Client: The target is a ribbon-helix-helix CopG domain-containing protein from Anaerolineae, possibly just one domain: MSPKKLISTRVSKKTDEQLSELADAQGETKAHIIARAIDREYEKYKLEQEKLAQAEALRLELEQRVRDSELQLQTLNELEKAAEKFSEIAQKLGQYPDPKIIETLQAEMAEALKALERVKEERDQVDKQS

The starting design is a 75-residue minibinder: MSEEEEESEEERERKRRERFKELLQDVIDATKDVKKLAKKLKKLTEDSELSEILKQIIKLSDKIIETAKFLRKLA

Here is the predicted structure of the unmutated complex.
């Protein structure tokens, strides 16, 4: 325990009367009433500082999660746009008559588009479950 | 029914991420096949309009592969 320090100050008559009333009601010295009040105020201050630090840490974490989600969504949108263009070009290939190589290319493009659709369906299913 | 190893929410999320990555790899693989065939056909054709369409297919295939790889990293 630290040694006690003397603190001197002027207080209003009202404050002194309130301190006297508390000291009498609680059976304690004015010094003990003051010390306990300061201890309570300091604990309150420390708790509020802890709450502010926790709120800031949470805010930063949530901001990072939002940025990550936005990048993922943007990238998925770019993939869907590329898939749409891919489908349009696959339809243009249908204007060319045989040979069999063009049909094989169209089949391979259809497989890639089917894979892209499964990605889109998987993402849509997750979004609806949130 | 009694396969009672209840999946935690963390385990379910891990499985969803792995499934999503697998689907993206399927896109990459299938699109690589398209690119390869488009390149072969481009070398064989003398039709300038078809050659331009195949060039667009190759360019879009590269974009799809790059984007899917990036999205796979993000997942």
């Amino acid at each position: 325990m630290s040694p006690k320090k003397l603190i001197s100050t002027r207080v209003s008559k009202k404050t002194d009367e309130q301190l006297s009333e508390l000291a009498d009601a609680q059976g304690e010295t004015k010094a003990h009433i003051i010390a306990r009040a300061i201890d309570r105020e300091y604990e309150k201050y420390k708790l509020e500082q802890e709450k502010l630090a926790q709120a800031e840490a949470l805010r930063l974490e949530l901001e990072q999660r939002v940025r990550d989600s936005e990048l993922q969504l943007q990238t998925l949108n770019e993939l869907e746009k590329a898939a749409e263009k891919f489908s349009e070009i696959a339809q243009k290939l249908g204007q060319y008559p045989d040979p069999k190589i063009i049909e094989t290319l169209q089949a391979e493009m259809a497989e890639a588009l089917k894979a892209l659709e499964r990605v889109k369906e998987e993402r849509d299913q997750v979004d609806k479950q949130s | 029914m009694s396969e009672e190893e209840e999946e935690s929410e963390e385990e379910r999320e891990r499985k969803r991420r792995e499934r999503f990555k697998e689907l993206l790899q399927d896109v990459i693989d299938a699109t690589k096949d398209v690119k390869k065939l488009a390149k072969k056909l481009k070398k064989l054709t003398e039709d300038s309009e078809l050659s331009e369409i195949l060039k667009q297919i190759i360019k879009l295939s590269d974009k799809i592969i790059e984007t899917a790889k990036f999205l796979r990293k993000l997942a």

Where does it sit?

Consultant: Its two helices lie along a mostly helical stretch of the target, from Leu71 to Gln129, where hydrophobic residues are flanked by charged ones. All structures and outcomes here are computed predictions, not measurements.

Client: What does Leu23Val + Val27Leu do? Binder Leu23 rests on target Arg118, Val119 and Glu122, and Val27 on Ala115 and Leu116.

Consultant: It ranks far lower than the start, our baseline, and has no reliable pose. Swapping these first-helix side chains may spoil a close fit.

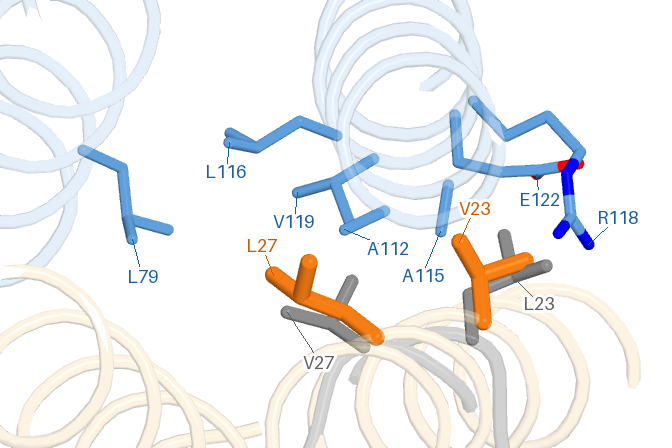
Leu23Val + Val27Leu near target Ala115, Leu116 and Val119, with old side chains gray, new ones orange and target residues blue. Dashes in these pictures mark polar contacts in a single prediction; the text goes by what most predictions agree on, which may be fewer bonds.

Client: And Leu54Val + Leu71Ala, in the second helix? Binder Leu54 grazes target Leu105, while binder Leu71 lies against Gln72, Thr75 and Leu76.

Consultant: This ranks higher and becomes the baseline. Val54 makes no lasting contact, Ala71 only brushes the old partners, and binder Arg16 reaches target Val126. Less bulk may let the helices settle, though neither substitution is isolated.

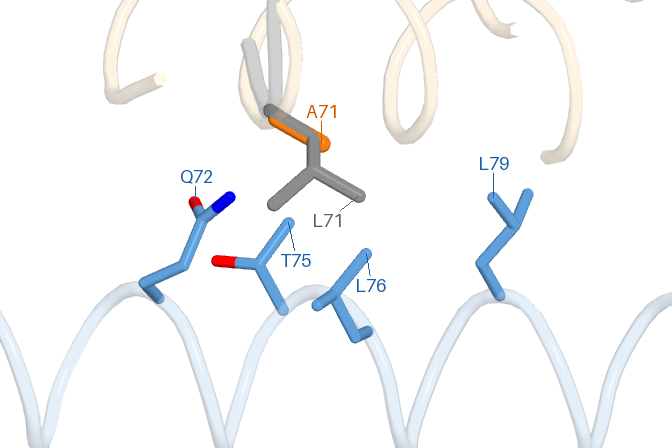
Leu71Ala beside target Gln72, Thr75 and Leu76.

Client: What about Val27Trp + Phe70Leu? Val27 meets target Ala115 and Leu116; Phe70 covers target Leu71 and Thr75.

Consultant: The predicted effect is strongly negative, with no dependable placement. Both variants enlarging residue 27 fare badly, suggesting limited room, but each carries another substitution.

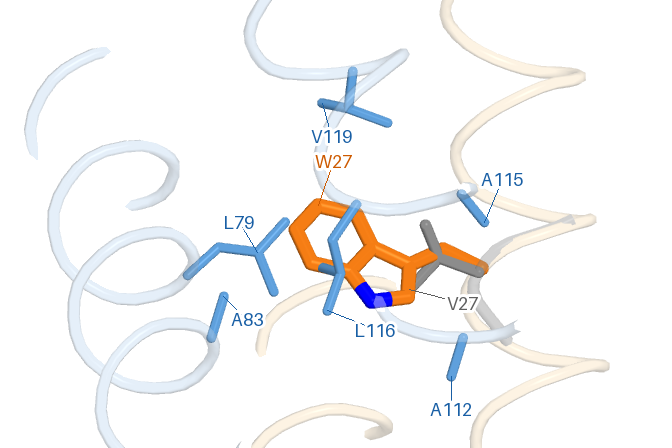
Val27Trp overlaid on the baseline pose near target Ala115 and Leu116.

Client: Binder Leu74 touches target Leu71 and Gln72. How does Leu74Trp fare?

Consultant: It ranks far lower, and the pose becomes uncertain. A broad, rigid indole may not fit where leucine does.

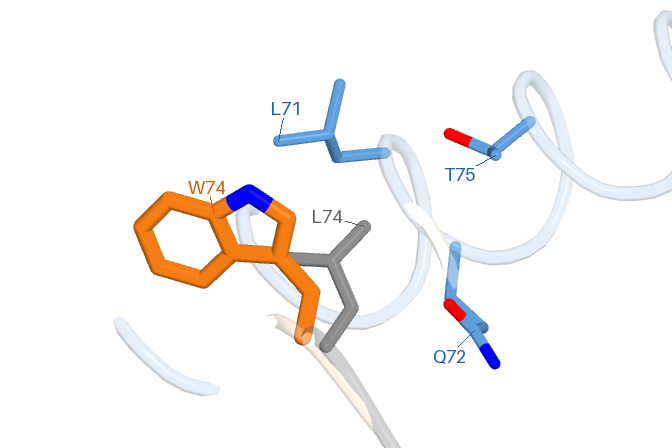
Leu74Trp overlaid on the baseline pose near target Leu71 and Gln72.

Client: Take Val34Ile + Leu37Ala. Val34 sits against target Phe86, Glu108 and Met109, and Leu37 against Thr104, Leu105 and Glu108.

Consultant: That is predicted to be highly deleterious, leaving no convincing complex. Isoleucine might crowd its neighbours, or alanine might leave a gap.

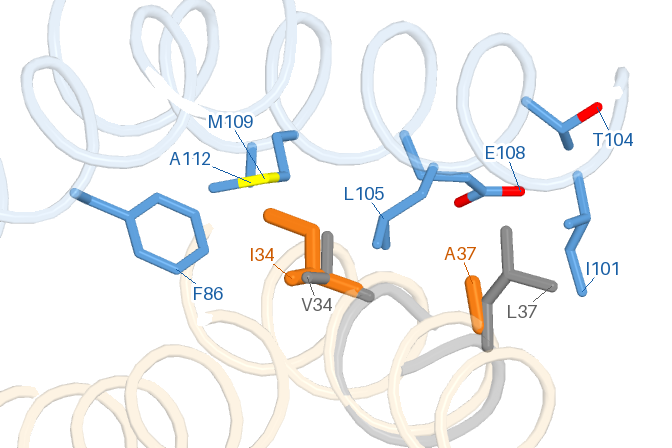
Val34Ile + Leu37Ala overlaid on the baseline pose near target Phe86, Leu105 and Glu108.

Client: What of Leu37Met alone, at that same Thr104, Leu105 and Glu108 patch?

Consultant: It ranks far lower, with no trustworthy pose. Methionine may give up leucine's branched fit without adding a compensating interaction.

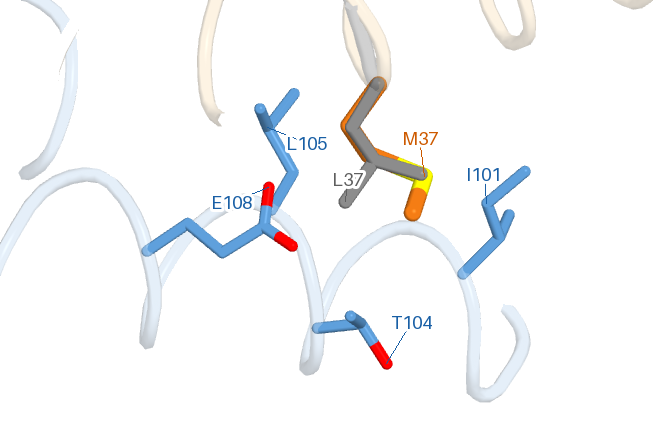
Leu37Met near target Thr104, Leu105 and Glu108.

Client: Binder Ile57 nestles against target Ile89 and Met109. What does Ile57Phe do?

Consultant: Its predicted effect is strongly negative, and the binder cannot be placed reliably. This hydrophobic spot probably suits a compact, branched side chain better than a ring.

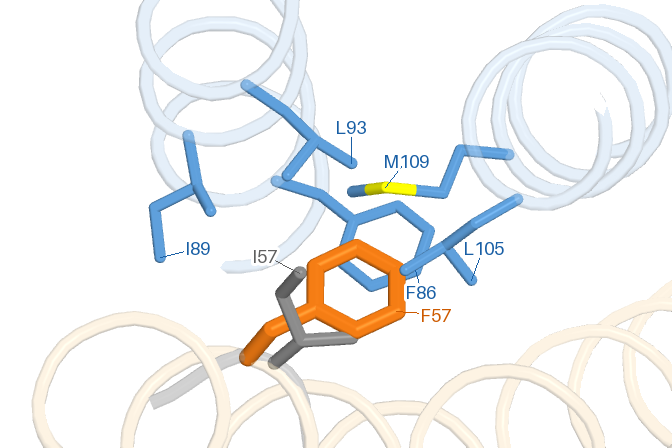
Ile57Phe overlaid on the baseline pose near target Ile89 and Met109.

Client: And Asp33Ser + Phe70Tyr? Asp33 lies near the similarly charged target Glu108, and Phe70 on target Leu71 and Thr75.

Consultant: The pair is predicted to be neutral, so the baseline stays. Ser33 just brushes Glu108, Tyr70 keeps the ring's contacts, and Arg16 leaves target Val126. The repulsion may be minor, or the effects may cancel.

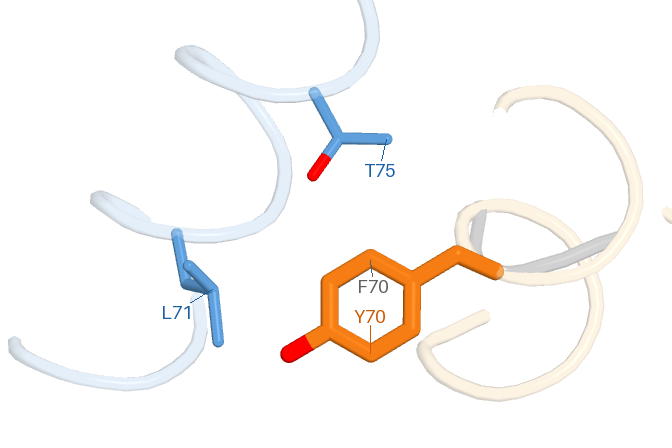
Phe70Tyr against target Leu71 and Thr75.

Client: How about Glu49Leu + Ala75Gly? Glu49 hydrogen-bonds to target Tyr96, and the binder's terminal Ala75 grazes Gln72.

Consultant: The variant ranks far lower and has no settled pose. Leucine's side chain cannot make that hydrogen bond, and glycine may fray the helix end; either could matter.

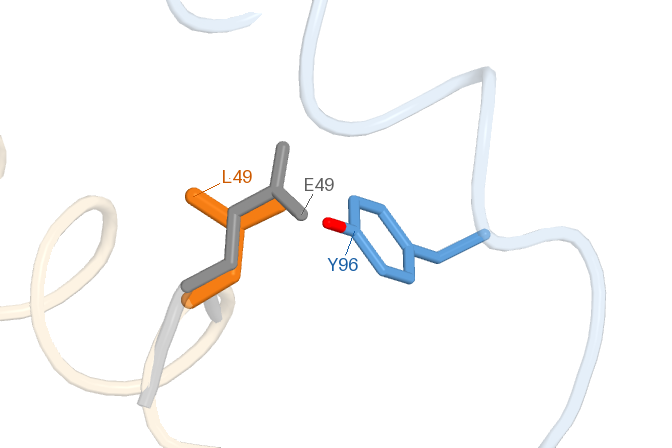
Glu49Leu overlaid on the baseline pose near target Tyr96.

Client: Consider Ile53Leu + Leu74His. Ile53 leans on target Tyr96, and Leu74 on target Leu71 and Gln72.

Consultant: Together they are predicted to be highly deleterious, with placement uncertain. As with tryptophan, a ring may suit position 74 poorly, though shifting the branch at 53 could contribute.

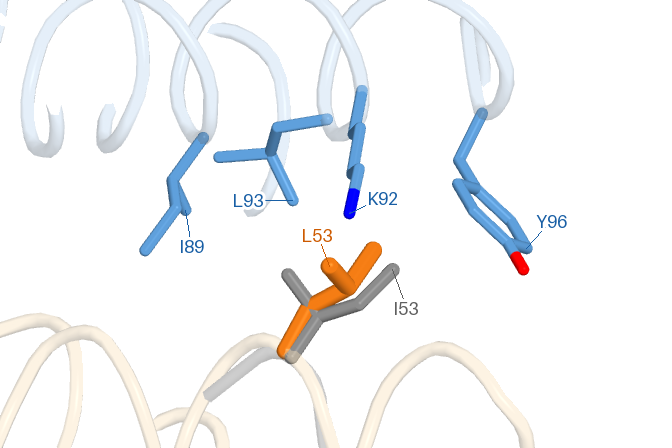
Ile53Leu overlaid on the baseline pose near target Leu93 and Tyr96.

Client: What about Phe20Met + Leu41Gln, in the first helix? Phe20 contacts target Leu76, Val119 and Glu122; Leu41 contacts Ile101 and Ile102.

Consultant: The predicted effect is positive, making this the baseline. Met20 keeps those partners, while Gln41 keeps only Ile101. Binder Leu50 now meets target Ile102, Ala68 meets Leu79, and Ala71's backbone hydrogen-bonds to Gln72, although Arg16 loses Val126. Flexible methionine may let the second helix seat better, but Gln41 could equally be responsible.

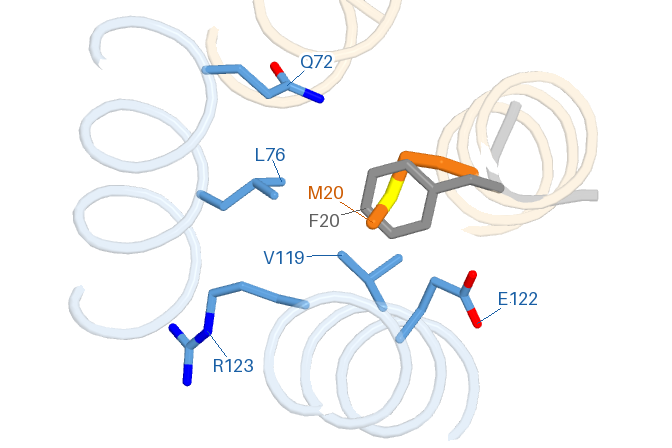
Phe20Met among target Leu76, Val119 and Glu122.

Client: And Gln56Arg + Ala71Glu? Gln56 touches target Ile89, and Ala71 rests on Thr75 besides bonding to Gln72.

Consultant: This ranks far lower, without a credible pose. A longer, charged residue at 71 may obstruct the close backbone approach, or Arg56 may sit badly by Ile89.

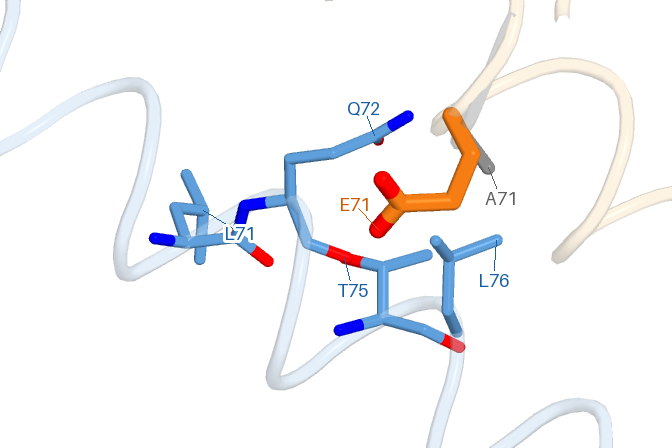
Ala71Glu overlaid on the baseline pose near target Gln72 and Thr75.

Client: What happens with Met20Asp + Asp26Gln? Met20 lies among target Leu76, Val119 and Glu122, while Asp26 skims Ala115.

Consultant: The predicted effect is strongly negative. Gln26 gains a hydrogen bond to target Arg118, but Asp20 loses the packing and faces Glu122's like charge. Binder Ile64 also leaves Leu79, and Ala71 leaves Gln72 and Thr75. An acid in that largely hydrophobic pocket is the likely cause.

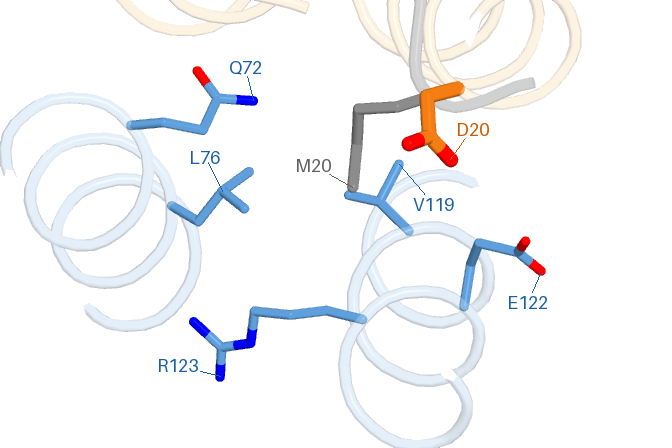
Met20Asp near target Leu76, Val119 and Glu122.

Client: Binder Leu37 still sits on target Thr104, Leu105 and Glu108. How does Leu37Arg do?

Consultant: It is predicted to be beneficial and becomes the baseline. Arg37 keeps that packing and adds a salt bridge to Glu108. Binder Asp33 is no longer close to that acid, and Ile53 gains target Leu93. Arginine seems to supply both a hydrocarbon stem and a complementary charge, which methionine, on an earlier baseline, could not.

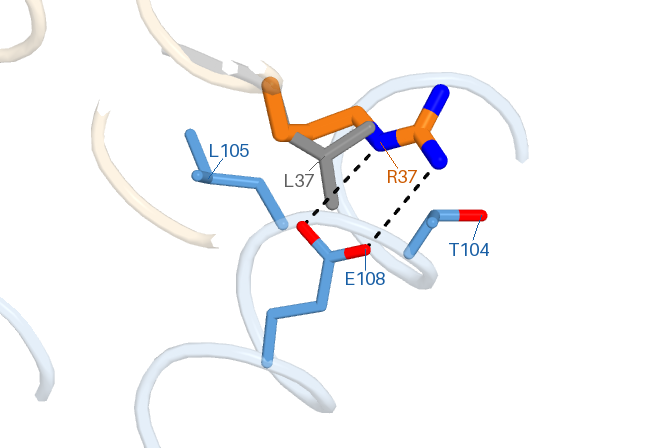
Leu37Arg beside target Thr104, Leu105 and Glu108.

Client: And Asp33Lys, where the aspartate now only grazes target Glu108?

Consultant: It ranks about level with the baseline, which stays. Lys33 also makes only glancing contact, perhaps because Arg37 already engages Glu108.

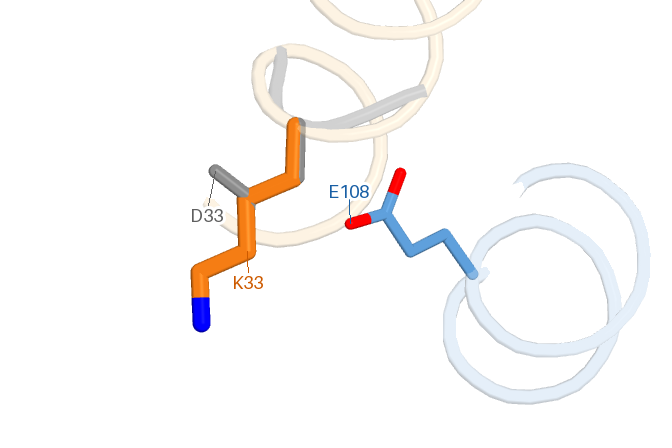
Asp33Lys near target Glu108.

Client: What about Ile57Arg + Leu60Val? Ile57 meets target Ile89 and Met109, and Leu60 meets Lys85, Phe86 and Ile89.

Consultant: It ranks far lower, and the binder adopts a different pose, with Arg57 on target Tyr96 and Val60 on Leu93 and Gln106. Placing a charge in the hydrophobic centre while shortening its neighbour probably undoes the original fit.

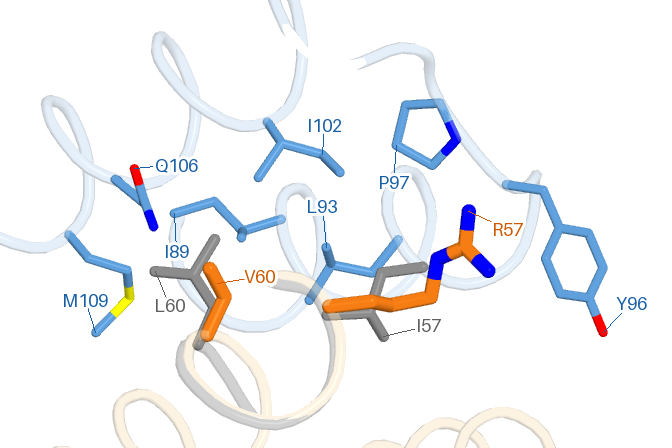
Ile57Arg + Leu60Val near target Leu93, Tyr96 and Gln106, with the old binder overlaid on the new pose.

Client: Which design comes out best?

Consultant: The one carrying Phe20Met + Leu37Arg + Leu41Gln + Leu54Val + Leu71Ala. It ranks far higher than the start, with a confidently predicted interface: MSEEEEESEEERERKRRERMKELLQDVIDATKDVKKRAKKQKKLTEDSELSEIVKQIIKLSDKIIETAKFARKLA

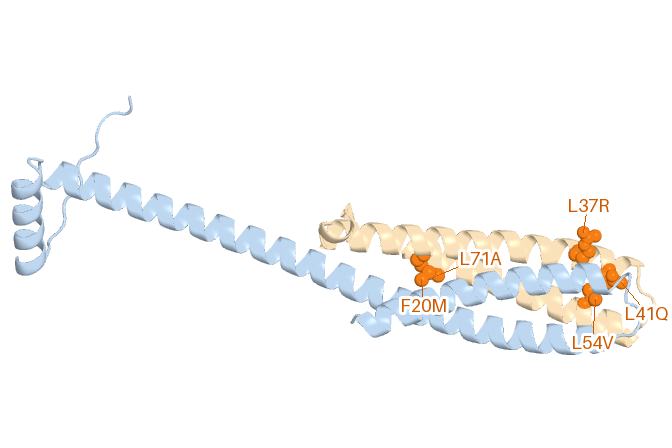
The final complex, with the target pale blue, the binder pale orange and side chains differing from the start as orange spheres.

Client: So what does this target want from a binder?

Consultant: The predictions favor a closely fitted hydrophobic face with polar contacts at its edges. On the binder's first helix, that means Met20, Leu23 and Leu24 around target Val119, a small Val27 against Ala115 and Leu116, and Val34 against Phe86 and Met109. On the second, branched Ile53, Ile57, Leu60 and Ile64 follow target Leu93, Ile89, Phe86 and Leu79. Near target Leu71 and Thr75, they favor a ring at binder position 70, alanine at 71 and leucine at 74.

At the edges, binder Arg19 and Arg37 pair with target Glu122 and Glu108, while Asp47 and the Leu50 backbone hydrogen-bond to Tyr96. Position 33 appears tolerant.

The clearest things to avoid are phenylalanine at 57, tryptophan at 74 and methionine at 37. Paired substitutions also argue, less directly, against extra bulk at 27 and charge at 20, 57 or 71.